# Fitting a minibinder to a bacterial Dabb family protein

How does a binder grip a surface that offers little to hold? This site on a bacterial Dabb family protein is mostly helical and rich in alanine, whose methyl side chain cannot form hydrogen bonds. A few aromatic, polar and charged residues interrupt it.

Target sequence: MFVHIFAFKWNDGATAAHIAAAKAAVVAFKDTCPGLVDVFIGENVSANSPGYTTSAAMLFTDRAAYDAYVVHPDHQALLGWLVPLIDPLEIDFEA

Starting 74-residue minibinder: SKEHEDLIAIVRGSQARLEAALSNKRPSKARIAKAQRLIRQFKEAANNPDAAPEEFIRIFVEMIKLTSSIIRSQ

Structure prediction before any mutation:
Amino acid sequence: MFVHIFAFKWNDGATAAHIAAAKAAVVAFKDTCPGLVDVFIGENVSANSPGYTTSAAMLFTDRAAYDAYVVHPDHQALLGWLVPLIDPLEIDFEA
Amino acid sequence: SKEHEDLIAIVRGSQARLEAALSNKRPSKARIAKAQRLIRQFKEAANNPDAAPEEFIRIFVEMIKLTSSIIRSQ
Repeated sequence: MFVHIFAFKWNDGATAAHIAAAKAAVVAFKDTCPGLVDVFIGENVSANSPGYTTSAAMLFTDRAAYDAYVVHPDHQALLGWLVPLIDPLEIDFEA
Repeated sequence: SKEHEDLIAIVRGSQARLEAALSNKRPSKARIAKAQRLIRQFKEAANNPDAAPEEFIRIFVEMIKLTSSIIRSQ
């Protein structure tokens, strides 16, 4: 199992619609990315990660499935508008 | 509004990818019909200043799924 965890701080240009669209796109990958076993995305309620208001975990069958997701056209399309709006934190590990 | 314009831009990107898939593959009649319906729904929502953000997000997600389905069917 390869686990991809991320959290976002949202920049001043981001609106509620951007946040909703990003969450919807991440959830949709469950239907479009082979080897993506499960997706969890929601509000970060931890006091120990201030400012990272959106958090997610994506569970892949293996590293190869994650690598395919990284280059997936839908992921690249999401990044095209998302990256300027966020300050991301990523945690990736084999489990 | 800024939100409305941003949502239109997001869906427009997804529509372009769907249209490329329609052009480059041989999708079923059912998939072509669904693509045409989604494109029509987007045009209607884009021309409605009161369209709810949830409508754009639904269209966006359905376009993503349909594009992936067309690509994988080859």

Every structure and binding effect described here is a computed prediction, not a measurement. Each round mutates the template, the best binder so far.

## Round 1: D6N

Problem: The starting design has no reliable placement on the target, so D6 in helix 1 has no known partner. What does removing its charge do?

Solution: D6N is a poorer predicted binder. Its placement remains uncertain, so contacts cannot say why.

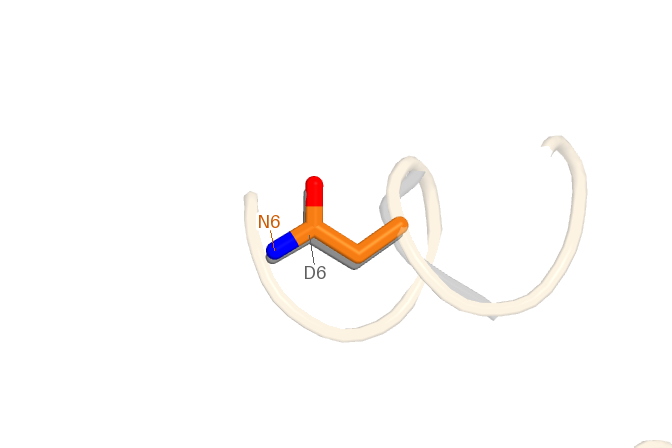
D6N, with the old binder overlaid on the new pose, uses gray for the old side chain, orange for the new and blue for target residues, none close enough to appear here. Only one of the repeated predictions is pictured each time, with dashes for its possible hydrogen bonds; some don't hold up in repeat predictions, and the text doesn't count them.

## Round 2: F60W

Problem: F60 in helix 3 also lacks an established partner. How does a larger ring fare?

Solution: Predicted binding is about unchanged, and the pose stays unresolved.

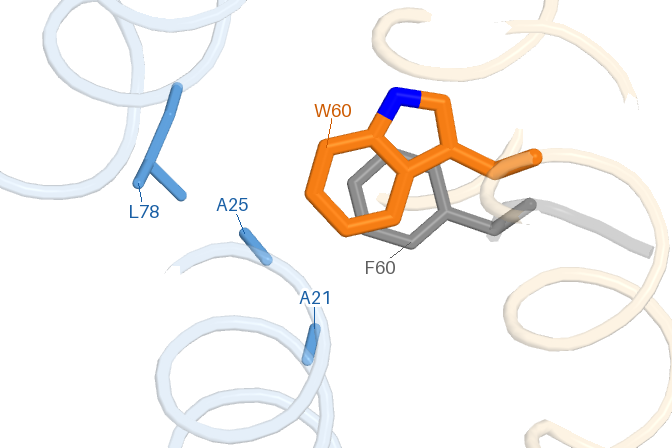
F60W with target A21, A25 and L78.

## Round 3: E3M and R72F

Problem: Neither E3 in helix 1 nor R72 in helix 3 has dependable contacts. What if both become hydrophobic?

Solution: The pair underperforms in silico. No trustworthy pose emerges, and the two effects cannot be separated.

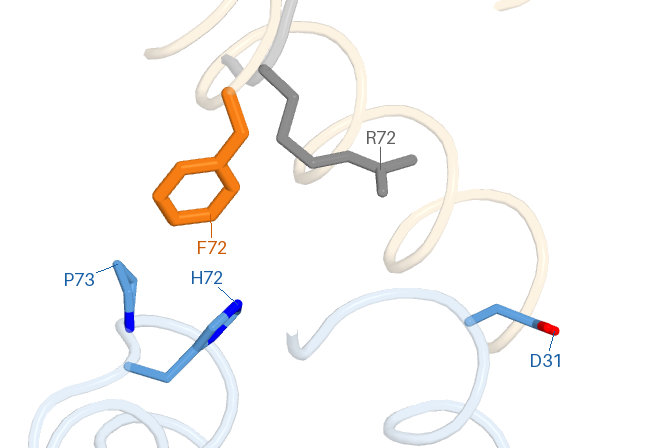
R72F with target D31, H72 and P73.

## Round 4: K65Y

Problem: K65 in helix 3 has no defined contacts yet. What does tyrosine do there?

Solution: The mutation is computed to be roughly neutral, with docking still uncertain.

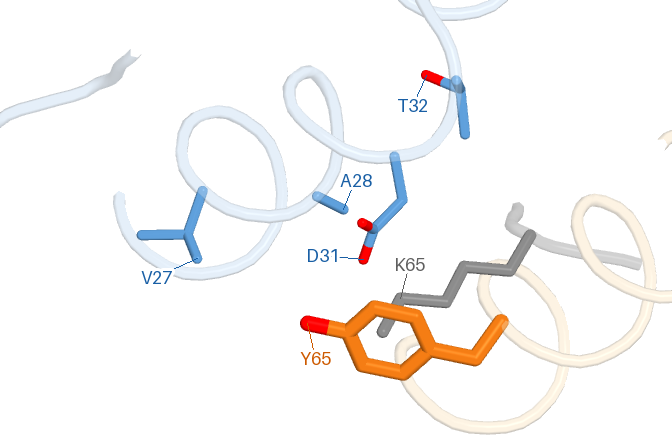
K65Y with target V27, A28, D31 and T32.

## Round 5: L7F

Problem: L7 in helix 1 has no assignable partner. What happens with an aromatic side chain?

Solution: L7F is predicted to boost binding greatly and becomes the template. A credible pose appears, with F7 against target A17, H18 and A21. The broad ring probably covers the shallow alanine surface better than leucine can.

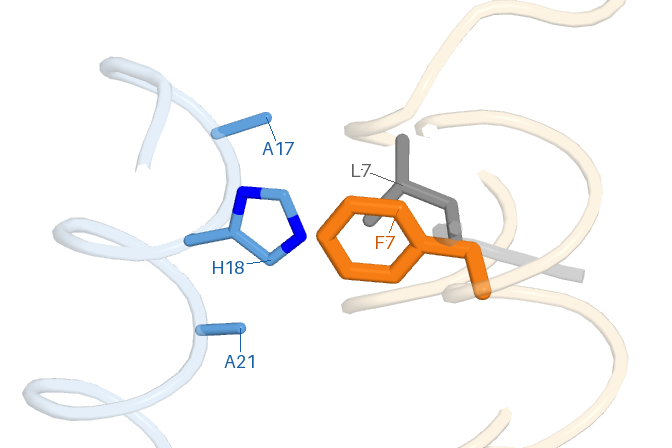
L7F with target A17, H18 and A21.

## Round 6: E3D

Problem: E3 touches target T15 and hydrogen-bonds to it. What follows from shortening this acid?

Solution: E3D is a much poorer predicted binder. D3 only grazes target T15, A16 and A17, suggesting insufficient reach. Nearby, D6 switches its hydrogen bond from target H18 to T15, F7 loses target A21, and I10 trades target W81 for H18 and A21.

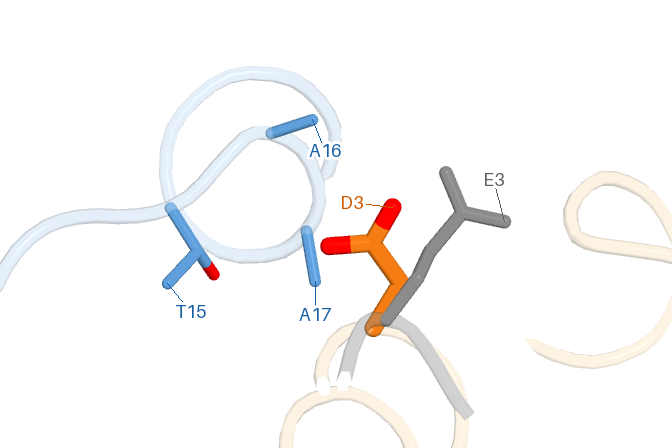
E3D with target T15, A16 and A17, the old binder overlaid on the new pose.

## Round 7: I57M

Problem: I57 in helix 3 rests on target A20 and A21. How does methionine compare?

Solution: I57M is computed to be strongly unfavorable, and the pose becomes unreliable. Branched isoleucine may supply a firm shape that flexible methionine lacks.

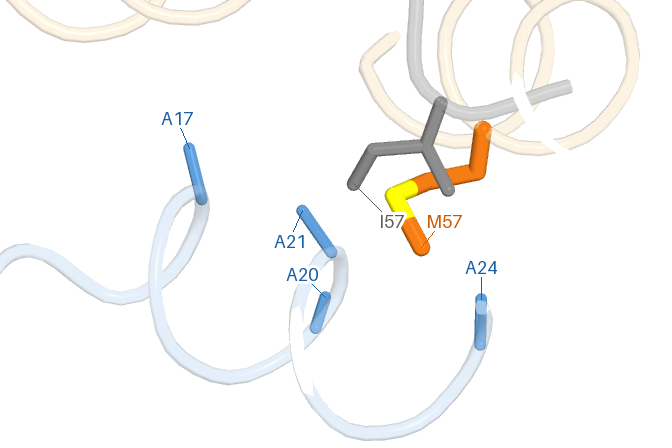
I57M with target A17, A20, A21 and A24.

## Round 8: K43E

Problem: K43 in helix 2 makes no persistent target contact. Does reversing its charge matter?

Solution: The variant performs about equally in silico, and the template stays. E43 also stays clear of the target, which likely explains the indifference.

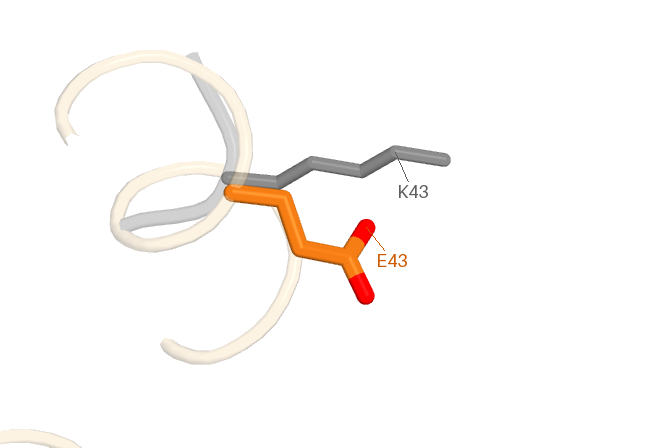
K43E, with no target residue near enough to draw.

## Round 9: F60Y

Problem: F60 now lies against target A25. What does adding a hydroxyl do?

Solution: F60Y is expected to be a far stronger binder and becomes the template. Y60 keeps target A25, and both touches and hydrogen-bonds to target W81. The hydroxyl plausibly adds a polar anchor while the ring preserves nonpolar coverage.

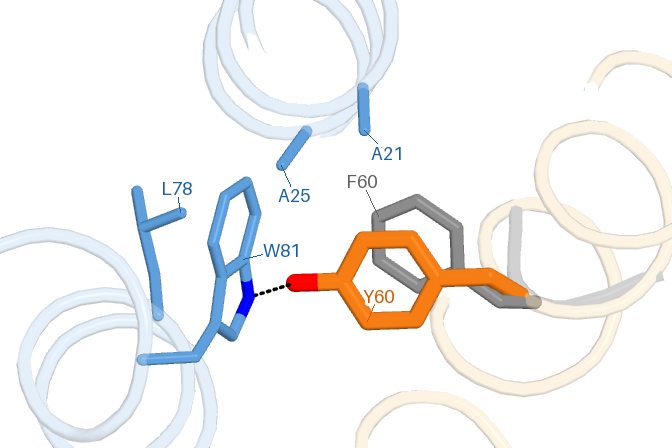
F60Y with target A21, A25, L78 and W81.

## Round 10: D6E

Problem: D6 leans on target H18 and hydrogen-bonds to it. How does a longer acid fare?

Solution: D6E is predicted to diminish binding. E6 keeps the hydrogen bond but loses the close packing, perhaps because its extra length fits less snugly.

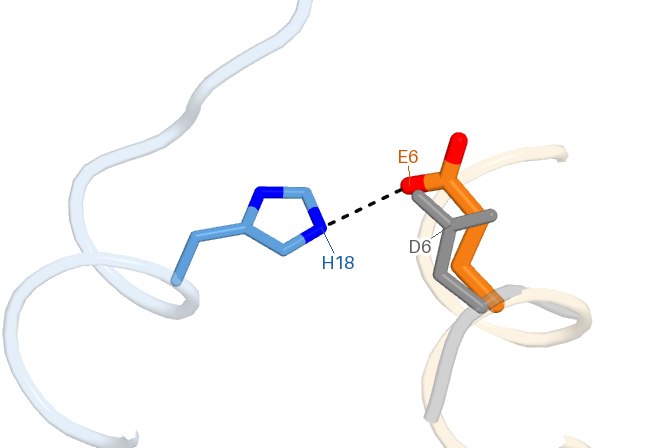
D6E with target H18.

## Round 11: I10L

Problem: I10 in helix 1 contacts target W81. What if its branch point moves?

Solution: I10L underperforms badly in silico. L10 touches target H18 as well as W81, but K65 loses target A28. The altered shape may shift how the whole binder sits.

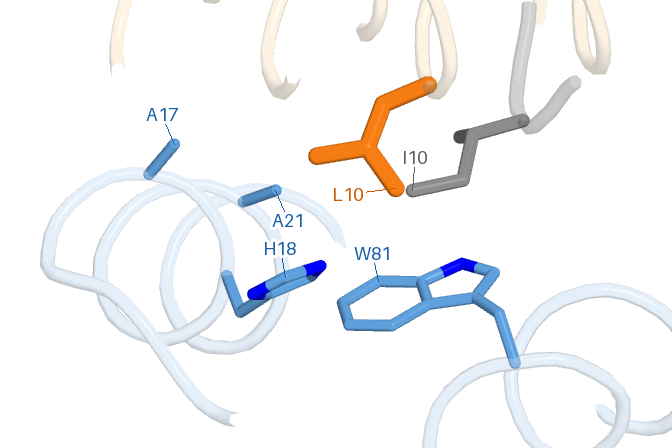
I10L with target A17, H18, A21 and W81.

## Round 12: I10V

Problem: Valine branches like I10 but is one carbon smaller. How does it fare opposite target W81?

Solution: I10V is expected to be a much weaker binder. V10 still meets W81, so contacts alone do not explain this. Taken with the leucine result, it suggests that both size and branching matter.

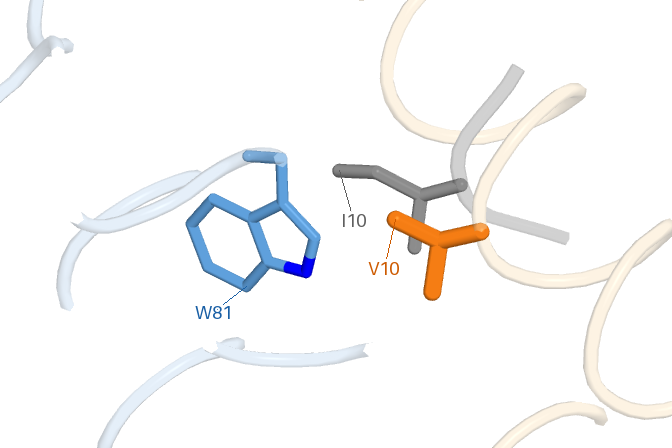
I10V with target W81.

## Round 13: E3D and Y60L

Problem: E3 touches and hydrogen-bonds to target T15, while Y60 contacts target A25 and W81, hydrogen-bonding to the latter. What do aspartate and leucine do together?

Solution: The pair is computed to be highly unfavorable, leaving no dependable pose. Losing the ring and hydroxyl may contribute, but E3D was already costly alone, so the share of Y60L is unknown.

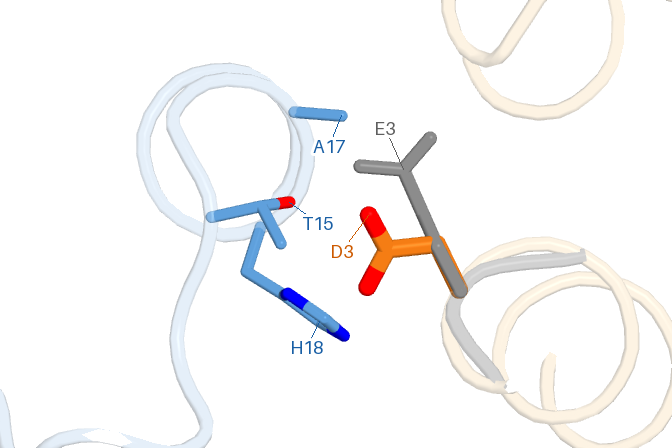
E3D with target T15, A17 and H18, the variant overlaid on the earlier design's pose.

## Round 14: I64Y

Problem: I64 in helix 3 touches target D74. What does a large polar ring do here?

Solution: I64Y is predicted to diminish binding sharply, although Y64 keeps D74 and adds target A25. The ring may be the wrong shape for this space.

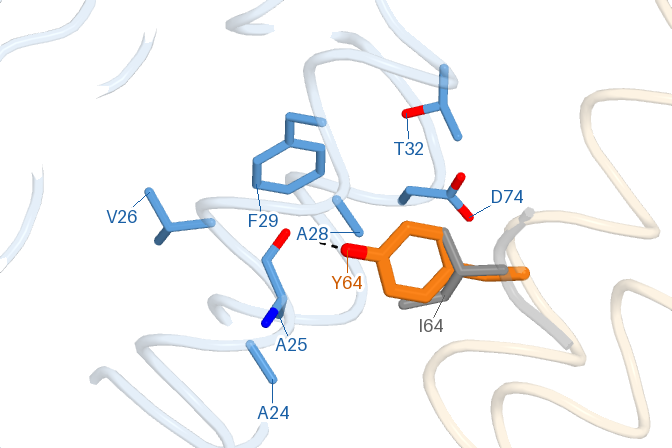
I64Y with target A24, A25, V26, A28, F29, T32 and D74.

## Round 15: K25G and Q36E

Problem: Neither the binder's loop residue K25 nor its helix 2 residue Q36 has a lasting target contact. What does changing both do?

Solution: The pair outperforms the template in silico and replaces it. Neither new residue engages the target. Instead, E3 lets go of target T15, D6 moves its hydrogen bond from target H18 to T15, and I10 gains target H18 and A21.

Similar shifts accompanied a loss in round 6, so they are an incomplete explanation. Loop flexibility or overall charge may matter, and neither mutation can be credited alone.

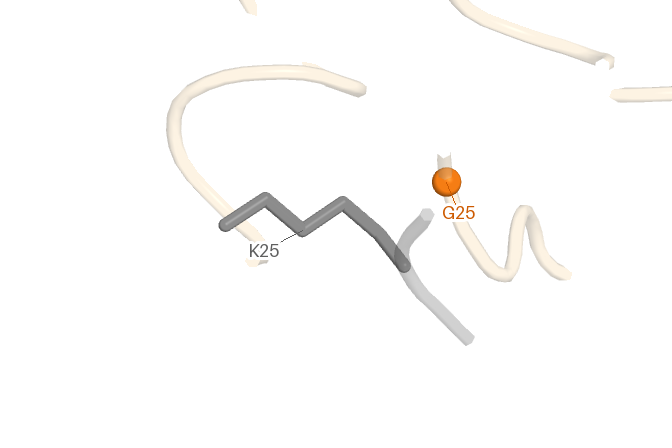
K25G, with no target residue within drawing range.

## Round 16: I64L

Problem: In this template, I64 sits against target A25. How does its isomer leucine compare?

Solution: I64L is a far poorer predicted binder, despite reaching both target A25 and D74. Since tyrosine also fares badly, isoleucine's branching close to the backbone may be what fits.

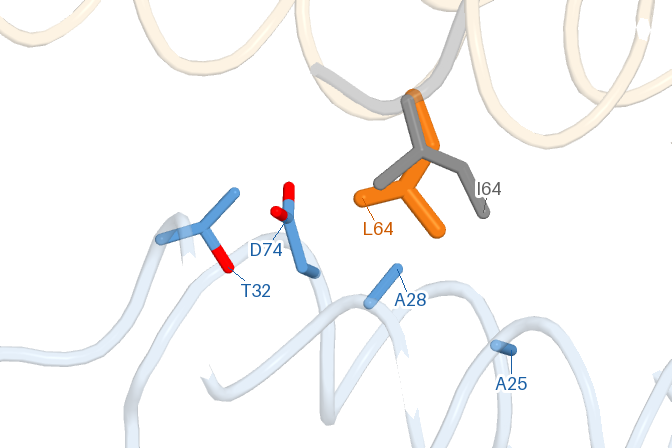
I64L with target A25, A28, T32 and D74.

## Round 17: K2R and I10V

Problem: K2 in helix 1 brushes target G13 and T15, while I10 spans target H18, A21 and W81. What do arginine and valine do together?

Solution: The variant is expected to be a much weaker binder. R2 merely skims target P84, V10 retains only W81, and I57 loses target A24. Valine's earlier result makes it the likelier cause, though K2R is not tested alone.

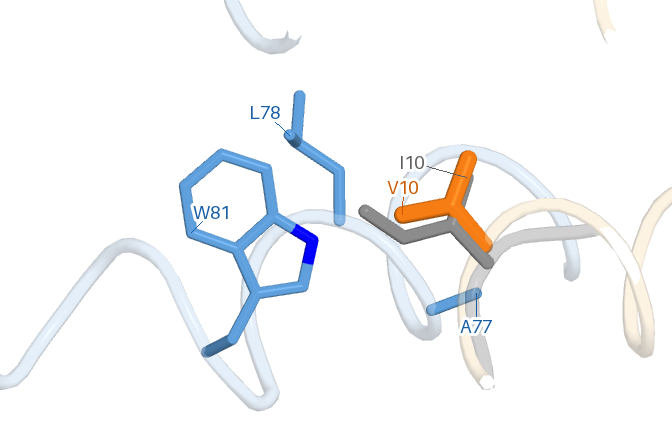
I10V with target A77, L78 and W81, the old binder overlaid on the new pose.

## What this target wants

The best design comes from round 15 and carries L7F, K25G, Q36E and F60Y. It is a far better predicted binder than the start, with a confidently modelled interface.

Final sequence: SKEHEDFIAIVRGSQARLEAALSNGRPSKARIAKAERLIRQFKEAANNPDAAPEEFIRIYVEMIKLTSSIIRSQ

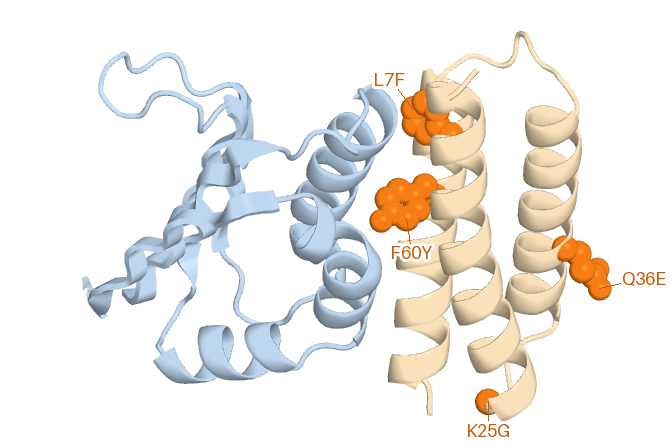
The final complex, with the target pale blue, the binder pale orange and side chains that differ from the start as orange spheres.

The predictions favor well-shaped nonpolar side chains from helices 1 and 3 over the target's alanines. Binder position 7 prefers phenylalanine, against target A17. Position 60 prefers tyrosine, over target A21 and A25, although its hydrogen bond to W81 is not seen in the final model. Isoleucine is favored at binder positions 10 (facing target H18, A21 and W81), 57 (target A20, A21 and A24) and 64 (target A25). Binder V61 also covers target A24.

Around this core, the predictions favor glutamate at binder position 3, beside target A17, and aspartate at 6, hydrogen-bonded to target T15 and touching H18. Binder R17 and K65 form salt bridges with target D74 and D31 respectively, and binder S68 meets target T32, though no round tests these in a settled pose.

The changes to avoid, by these predictions, are altering the length of either acid and replacing the interface isoleucines, even with close relatives. Touching more target residues does not by itself make a better predicted binder.